The starting design is a helical minibinder of 91 residues, and its target is the chemotaxis protein CheW from Sporomusa sp.

Target sequence: MKGRVLTFYLCGVLCGIDVSRAKEMNRNVEYTVVPGAANKIAGLMNLRGQIITLFDLATILGFSRLEKRREMNCVILKARPHDSDQAGFFVDKPGDVIEVTADMCEALPASLGDIESRFIREVVKLEDSILLVLDLDKIFGA

Starting design: MPEEMKEFFRSLKDSDFQRQLVKVYLSTLRDKMEQADGSEAAEIEEMFDFLEETIKKLIKRYKDNPEVVREFKEYLKELRELRREFRARQQ

Co-folded model of the target and the binder:
């Protein structure tokens, strides 16, 4: 598989999405906590008049987090054709945009620890690390 | 829990914010249903009661805006379907 991947870190793990799915990445965002909301939902933010649901992607993927995020960085996704509502998710740290080719891709390992493998589209082998490419359609629903 | 949700809805006057909030609570109910053992059934039913009452109030509030009313009516239908699924799982 070939394409450009927007990378970022979640709980020390390098993750990524198809760069074409991202609208923007924002630093130091403010958001409103929604009382009683599911753990996967971090809150709501007002982005230039548009109300966006911010998701806790680390929680969705099953990562364990012992400390709260200090920086509030998020990726805002493009609206889907049949849903004008935009969604976003927190990331711990932005990464680089990486060109991925088929020879870099590997099958999912038998175990990813507690990570929800159904949300991982593929694993990309990099020189010093691995990159988990996420399946946004499965994460945010079709 | 329902009291915190109720107070939060009261503080909001923007229909777009209220629409997104309804979506968040529908998603929350779905997650709670998938995780529930029988011990939380009463709390989940209270959340259903609150959200149904709230959506009905929002429909009345925005009665002069047909598009907003249609969106909330769709959410009310979705909520009622979800409630039927919940009750079926309880046997």
């Amino acid at each position: 598989m070939k394409g450009r991947v927007l990378t970022f870190y979640l709980c020390g793990v390098l993750c990524g999405i198809d760069v074409s799915r991202a609208k923007e990445m924002n630093r130091n965002v403010e958001y409103t906590v929604v009382p009683g909301a599911a753990n996967k939902i971090a809150g709501l933010m007002n982005l230039r008049g548009q109300i966006i649901t911010l998701f806790d992607l680390a929680t969705i993927l099953g990562f364990s987090r012992l400390e709260k995020r200090r920086e509030m960085n998020c990726v805002i996704l493009k609206a889907r054709p049949h849903d004008s509502d935009q969604a976003g998710f927190f990331v711990d740290k932005p990464g680089d945009v990486i060109e991925v080719t088929a020879d870099m891709c590997e099958a999912l390992p038998a175990s990813l620890g507690d990570i929800e493998s159904r949300f991982i589209r593929e694993v990309v082998k990099l020189e010093d690390s691995i990159l988990l490419v996420l399946d946004l359609d499965k994460i945010f629903g079709a | 829990m329902p009291e915190e949700m109720k107070e939060f809805f009261r503080s909001l006057k923007d229909s777009d914010f209220q629409r997104q909030l309804v979506k968040v609570y529908l998603s929350t109910l779905r997650d709670k249903m998938e995780q529930a053992d029988g011990s939380e059934a009463a709390e989940i039913e209270e959340m259903f009661d609150f959200l149904e009452e709230t959506i009905k109030k929002l429909i009345k509030r925005y009665k002069d805006n047909p598009e907003v009313v249609r969106e909330f009516k769709e959410y009310l239908k979705e909520l009622r379907e979800l409630r039927r699924e919940f009750r079926a799982r309880q046997q």

The binder rests on CheW mainly through its second helix. Binder Phe17 and Gln20 meet target strands at Leu44, Ile51 and Thr53, while binder Leu21, Val24, Tyr25 and Thr28 follow a target loop from Val34 to Ile41. Glu4 and Phe8, from the binder's first helix, lean on that loop near Pro35. Binder Arg19 and Lys23 pair with target Asp85, and binder Ser27 and Asp31 with target Lys40. All structures and binding outcomes here are computed predictions, not experimental observations.

Problem 1. Do Glu4 to Ile, Lys23 to Arg and Ser27 to Glu make this a weaker binder?

Solution. Yes, it is predicted to be much weaker. The original residues touch target Pro35, Asp85 and Lys40, respectively. The variant cannot be placed reliably on CheW, so its contacts cannot tell us which change does the harm. The starting sequence remains the working design.

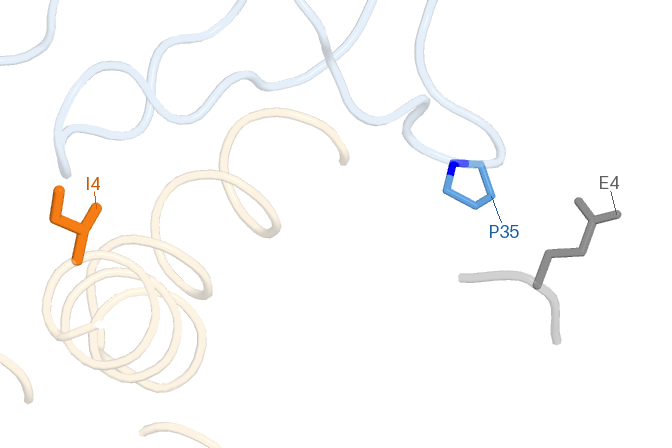
Glu4 to Ile near target Pro35, overlaid on the earlier pose, with the old side chain gray, the new one orange and target residues blue. These views use one predicted model apiece and draw its polar contacts as dashes; the description keeps to bonds found in a majority of the models.

Problem 2. Does the variant with Glu4 to Asn, Phe17 to Glu and Lys23 to Gln show enhanced affinity over the working design?

Solution. No, predicted affinity is greatly diminished, and no dependable binding arrangement emerges. Glu17 would put a charge against hydrophobic target Leu44 and Ile51, and neutral Gln23 cannot keep the salt bridge to target Asp85. Either could contribute.

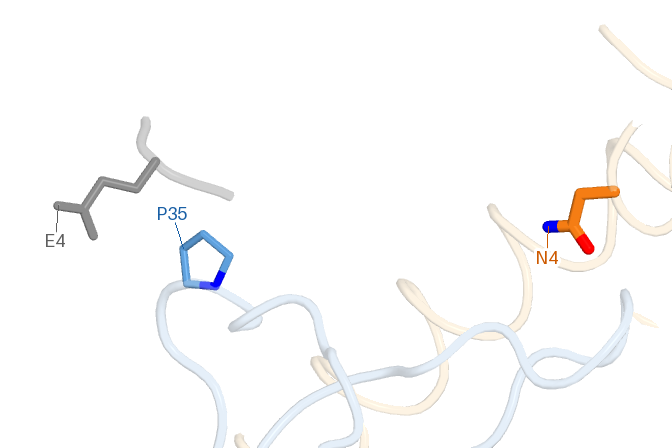
Glu4 to Asn near target Pro35, overlaid on the earlier pose.

Problem 3. Would you expect Asp16 to Asn, Gln18 to Lys and Ser27 to Ile to loosen the binder's hold?

Solution. No, the modelled hold tightens greatly, and this becomes the working design. Of these second-helix positions, 16 still only grazes target Ile51 and 18 makes no lasting contact. Position 27 trades a hydrogen bond to target Lys40 for packing against target Ile41. That hydrophobic contact is a plausible cause, though it is not tested alone. Binder Phe17 and Tyr25 also gain packing, while binder Arg19 and Asp31 lose their salt bridges.

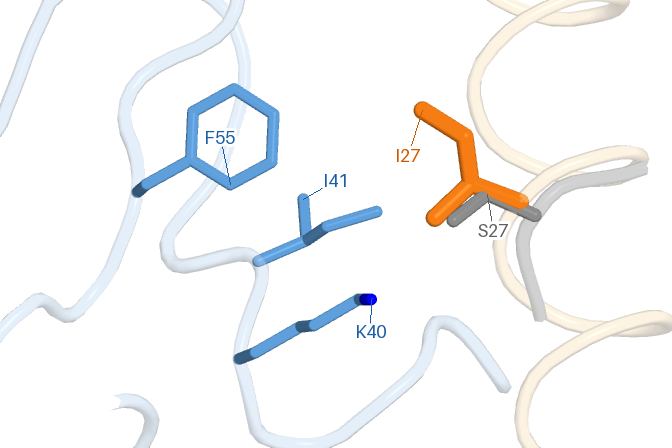
Ser27 to Ile beside target Lys40, Ile41 and Phe55.

Problem 4. Are Asn16 to Tyr, Tyr25 to Phe and Ile27 to Met likely to make the binder stickier?

Solution. No, it is predicted to be far less sticky. Binder Tyr16 reaches target Gln50 and Ile51, and Met27 adds target Phe55. However, Phe25 lacks the hydroxyl that bonds to the backbone of target Pro35, and binder Phe17 and Val24 lose some packing. The new contacts apparently fail to make up for those disturbed.

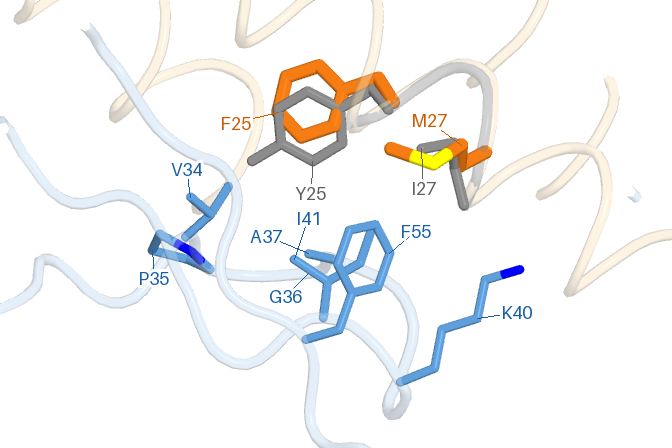
Tyr25 to Phe and Ile27 to Met near target Val34, Pro35, Ile41 and Phe55.

Problem 5. Might Glu4 to Arg, Thr28 to Asp and Asp31 to Val weaken binding?

Solution. Yes, computed binding is far weaker, and the binder's placement becomes uncertain. In the working design, Thr28 fits against target Ala37 and Ala38 and hydrogen-bonds to the latter's backbone. A charged aspartate probably suits that snug site poorly, although the other changes may share the blame.

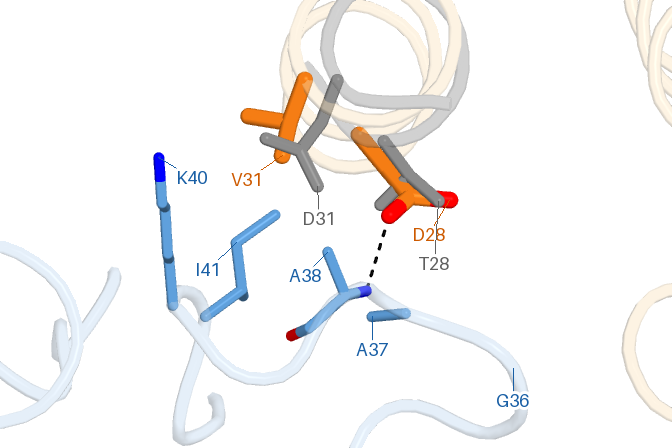
Thr28 to Asp and Asp31 to Val near target Ala37, Ala38 and Lys40.

Problem 6. Does Phe17 to Leu enhance affinity over the working design?

Solution. No, predicted affinity is diminished. The binder's phenylalanine lies against target Thr32, Leu44 and Ile51, whereas leucine only brushes the last two. This single change suggests that the patch needs a side chain with reach as well as hydrophobic character.

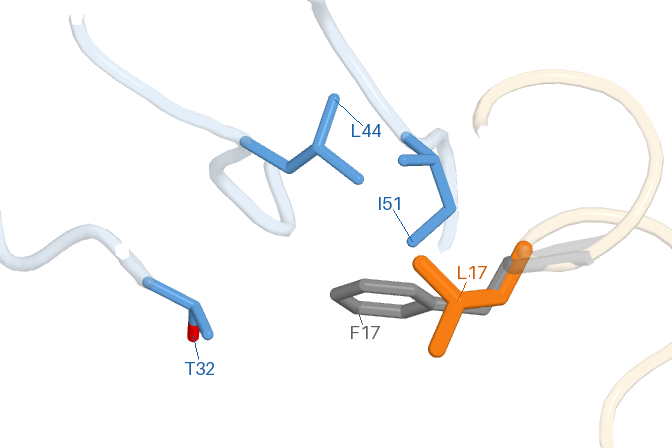
Phe17 to Leu facing target Thr32, Leu44 and Ile51.

Problem 7. Would you expect Glu4 to Phe, Phe17 to Glu and Ile27 to Asp to loosen the hold?

Solution. Yes, the predicted hold loosens sharply, leaving no trustworthy model of the complex. Binder positions 17 and 27 normally cover target Leu44, Ile51 and Ile41. Burying carboxylates there would strip them of water without supplying a partner charge, a likely source of the loss.

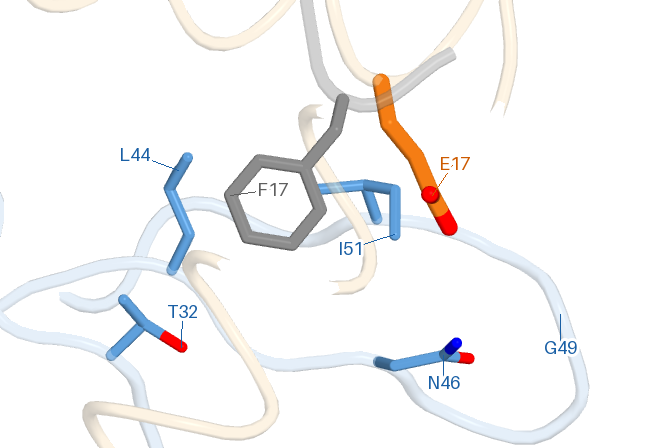
Phe17 to Glu near target Thr32, Leu44 and Ile51, overlaid on the earlier pose.

Problem 8. Are Phe8 to Leu, Thr28 to Leu and Asp31 to Asn likely to make the binder stickier?

Solution. No, it is computed to be much less sticky, with no settled position on CheW. The changes remove the ring covering target Thr32, Val34 and Pro35 and replace both binder residues touching target Ala38. Leucine may be too bulky at 28, but this trial cannot separate the effects.

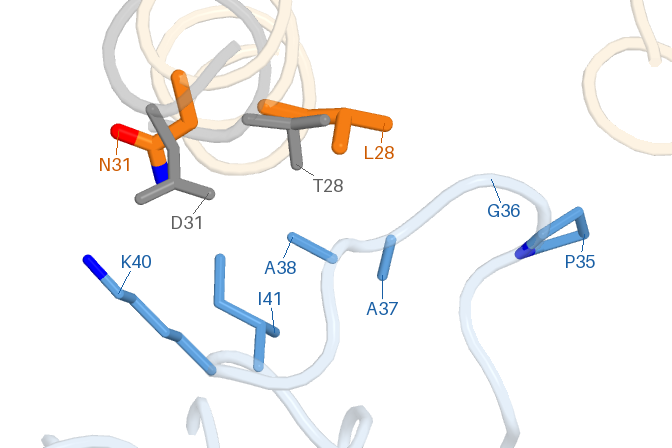
Thr28 to Leu and Asp31 to Asn near target Ala37, Ala38 and Lys40.

Problem 9. Could you tell me whether Gln20 to Asn, Val24 to Ile and Tyr25 to Pro make a weaker binder?

Solution. Yes, a far weaker one is predicted, and its contacts cannot be assigned reliably. Proline probably disrupts the binder's second helix, besides removing the ring beside target Val34 and Pro35. The shorter Asn20 may miss target Thr53, and Ile24 may crowd target Val34 and Ile41.

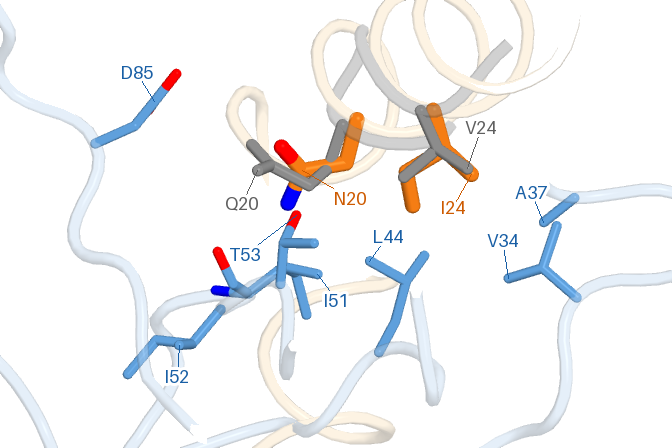
Val24 to Ile and Gln20 to Asn near target Val34, Leu44, Ile51 and Thr53, overlaid on the earlier pose.

Problem 10. Does the variant with Phe17 to Met, Leu21 to Phe and Tyr25 to Val show enhanced affinity?

Solution. No, predicted affinity is comparable, and the working design stays. Binder Met17 still covers target Leu44 and Ile51, and Phe21 meets target Val34, but Val25 loses touch with CheW. New contacts from binder Met5 to target Gly36 and binder Arg19 to target Asp85 may compensate. Binder Tyr25 thus appears replaceable in this combination.

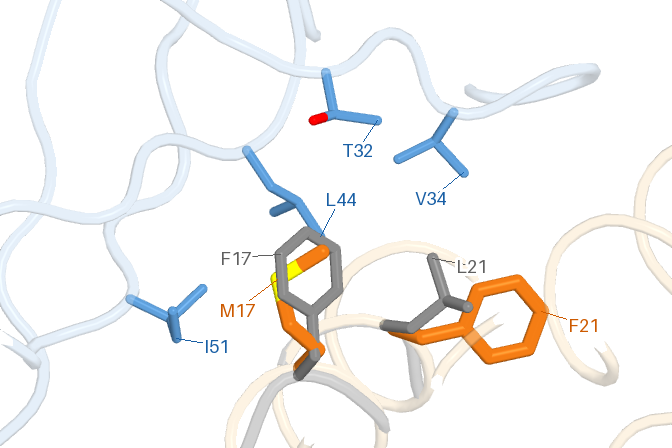
Phe17 to Met and Leu21 to Phe facing target Thr32, Val34, Leu44 and Ile51.

Problem 11. Would Ser39 to Gly loosen the binder's hold?

Solution. No, the modelled hold is essentially unchanged, and the change is not kept. This binder loop position has no lasting contact with CheW as either residue.

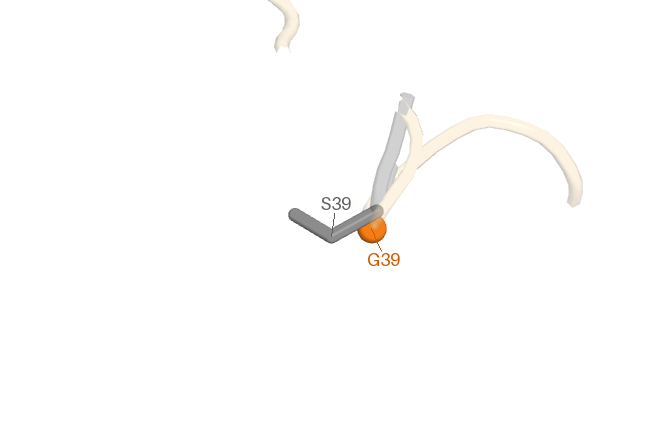
Ser39 to Gly, with no target residue near enough to draw.

Problem 12. Is Asp31 to Ser likely to make the binder stickier?

Solution. No, it is predicted to be less sticky. Binder Asp31 rests against target Ala38, which the shorter serine hardly reaches. Removing a negative charge near target Lys40 may matter too, although the working design has no salt bridge there.

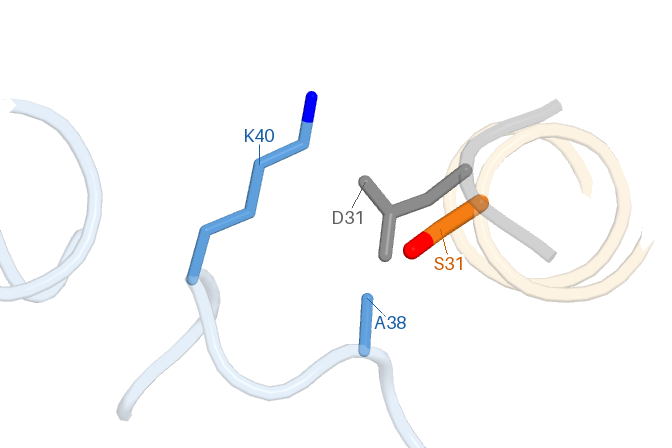
Asp31 to Ser beside target Ala38 and Lys40.

Problem 13. Do the binder changes Glu34 to Ala, Leu58 to Phe and Glu67 to Arg weaken binding?

Solution. Predicted binding is not weaker, just about equivalent, and none is carried forward. These positions in the second, third and fourth helices make no sustained contact with CheW before or after.

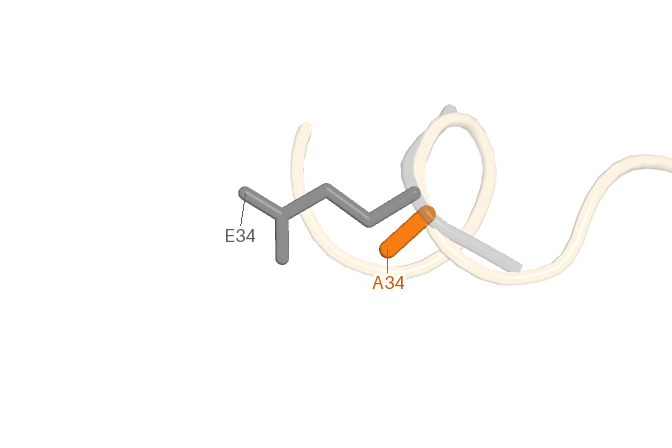
Binder Glu34 to Ala, with no target residue near enough to draw.

Problem 14. Does changing binder Lys32 to Ala enhance affinity?

Solution. No, computed affinity is comparable, so the lysine stays. Its glancing contact with target Gly36 disappears. The salt bridges of binder Arg19 and Asp31 return while binder Tyr25 loses some packing, with no clear net benefit.

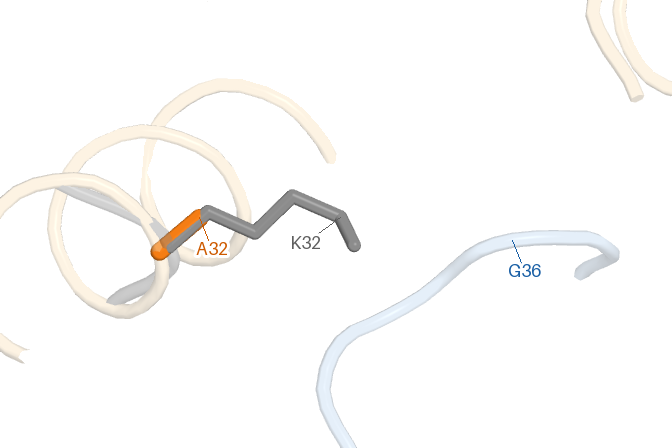
Binder Lys32 to Ala near target Gly36.

Problem 15. Would you expect Glu7 to Ala, Met47 to Phe and Tyr75 to Leu to loosen the hold?

Solution. No, the predicted hold tightens, and all three enter the working design. Binder position 7 stays off the interface, Phe47 in the third helix skims target Gly36, and position 75 in the fourth gives up a faint contact with target Asp85. That aspartate regains its bridge to binder Arg19 and is no longer close to the like charge of binder Glu71. Better charge pairing may explain the gain, but no single change can be credited.

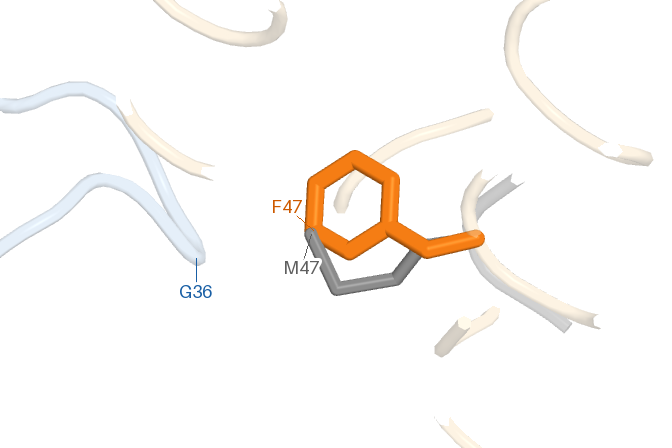
Met47 to Phe near target Gly36.

Problem 16. Are Phe17 to Tyr, Leu21 to Met and Asp31 to Thr likely to make the binder stickier?

Solution. No, it is expected to be far less sticky. Binder Tyr17 still meets target Leu44 and Ile51, and Thr31 meets target Ala38, while Met21 eases away from target Val34. These modest contact differences do not explain so large a loss.

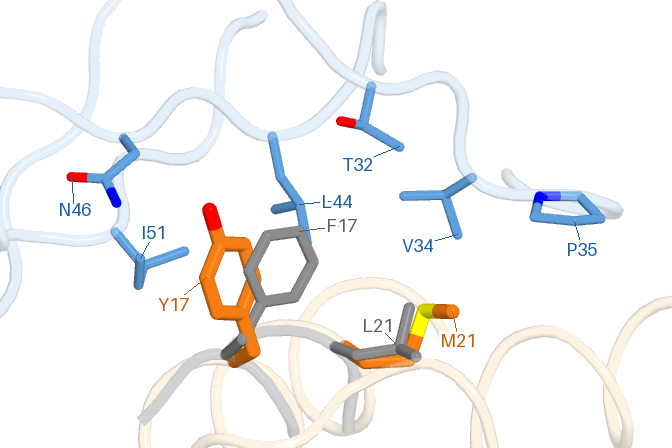
Phe17 to Tyr and Leu21 to Met facing target Val34, Leu44, Asn46 and Ile51.

Problem 17. Might Phe8 to Tyr, Ile27 to Val and Phe47 to Tyr make this a weaker binder?

Solution. Yes, much weaker in the prediction. Binder Tyr8 keeps target Val34 and Pro35 but loses target Thr32, the smaller Val27 still touches target Ile41, and Tyr47 leaves target Gly36. Poorer hydrophobic packing may outweigh the hydrogen bonds that binder Gln20 gains to target Asp85 and the backbone of target Ile51.

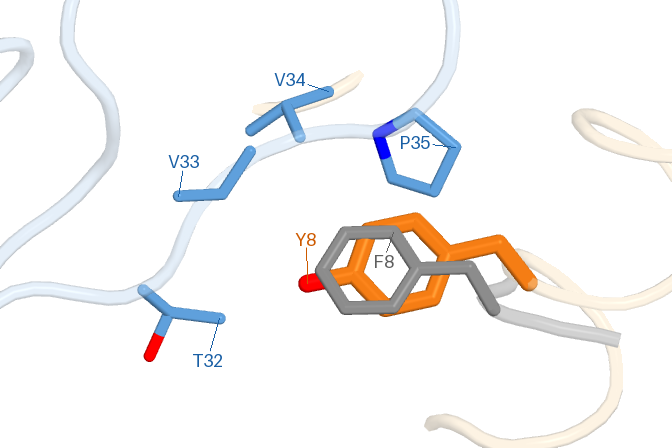
Phe8 to Tyr beside target Thr32, Val33, Val34 and Pro35.

Problem 18. Does the variant with Phe8 to Arg, Phe17 to Val and Lys23 to Asn show enhanced affinity?

Solution. No, predicted affinity falls steeply. Binder Arg8 merely grazes target Thr32 and Val33, and Val17 keeps target Ile51 but loses target Leu44. Binder Asn23 offers target Asp85 a hydrogen bond in place of a salt bridge. All three sites look less well matched, so the loss may be shared.

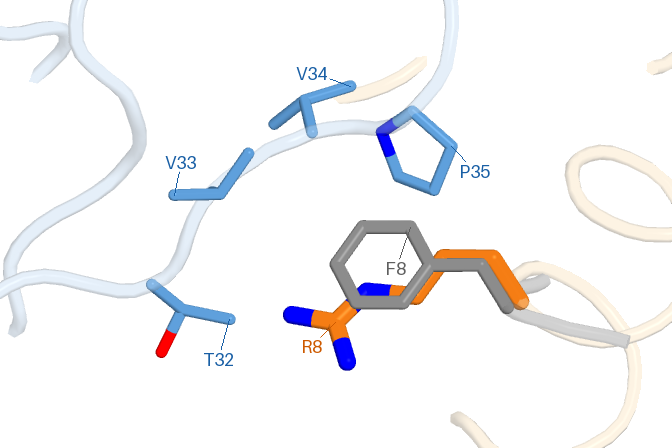
Phe8 to Arg beside target Thr32, Val33, Val34 and Pro35.

Problem 19. Would you expect Leu21 to Thr to loosen the hold?

Solution. No, the modelled hold tightens, and the change is kept. Leucine sits against target Val34, whereas threonine only brushes target Val34 and Leu44. Meanwhile binder Phe17 gains contact with target Asn46, and binder Asp31 recovers its salt bridge to target Lys40. The smaller side chain may help indirectly, by letting the helix settle.

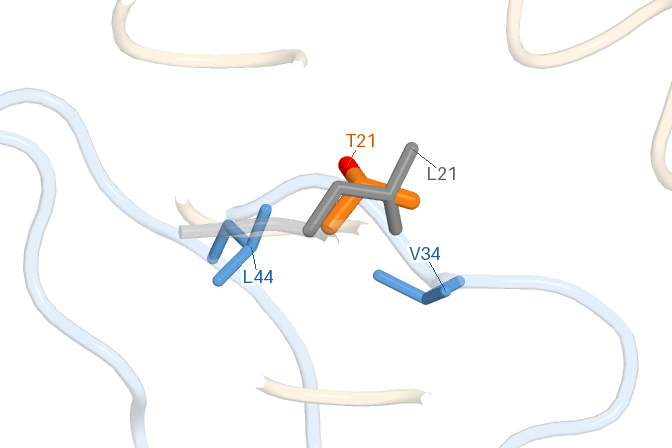
Leu21 to Thr near target Val34 and Leu44.

The best design overall carries Asp16 to Asn, Gln18 to Lys and Ser27 to Ile from trial 3, Glu7 to Ala, Met47 to Phe and Tyr75 to Leu from trial 15, and Leu21 to Thr from trial 19. It is predicted to bind far better than the start, through a confidently modelled interface.

Final design: MPEEMKAFFRSLKDSNFKRQTVKVYLITLRDKMEQADGSEAAEIEEFFDFLEETIKKLIKRYKDNPEVVREFKELLKELRELRREFRARQQ

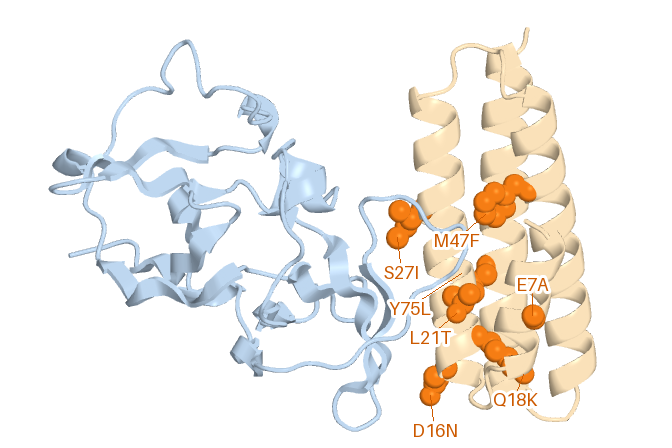
The whole final complex, with the target pale blue, the binder pale orange and side chains that differ from the start as orange spheres.

Against CheW, the predictions favor hydrophobic binder residues over the loop and strands: Phe8 on target Thr32, Val34 and Pro35, Phe17 on target Leu44 and Ile51, and Val24 and Ile27 on target Ile41. Binder position 21 does better with threonine than leucine. The favored design also retains hydrogen bonds from binder Gln20 to target Thr53 and from binder Tyr25 and Thr28 to the loop's backbone, though one combination does without Tyr25. Around these, it places positive Arg19 and Lys23 by target Asp85, and negative Asp31 by target Ala38 and Lys40.

The clearest things to avoid, each predicted to weaken binding on its own, are leucine at binder position 17 and serine at 31. With less certainty, because the changes come in groups, the predictions also disfavor charges at 8, 17, 27 or 28, tyrosine at 8 or 17, extra bulk at 28 and proline within the second helix.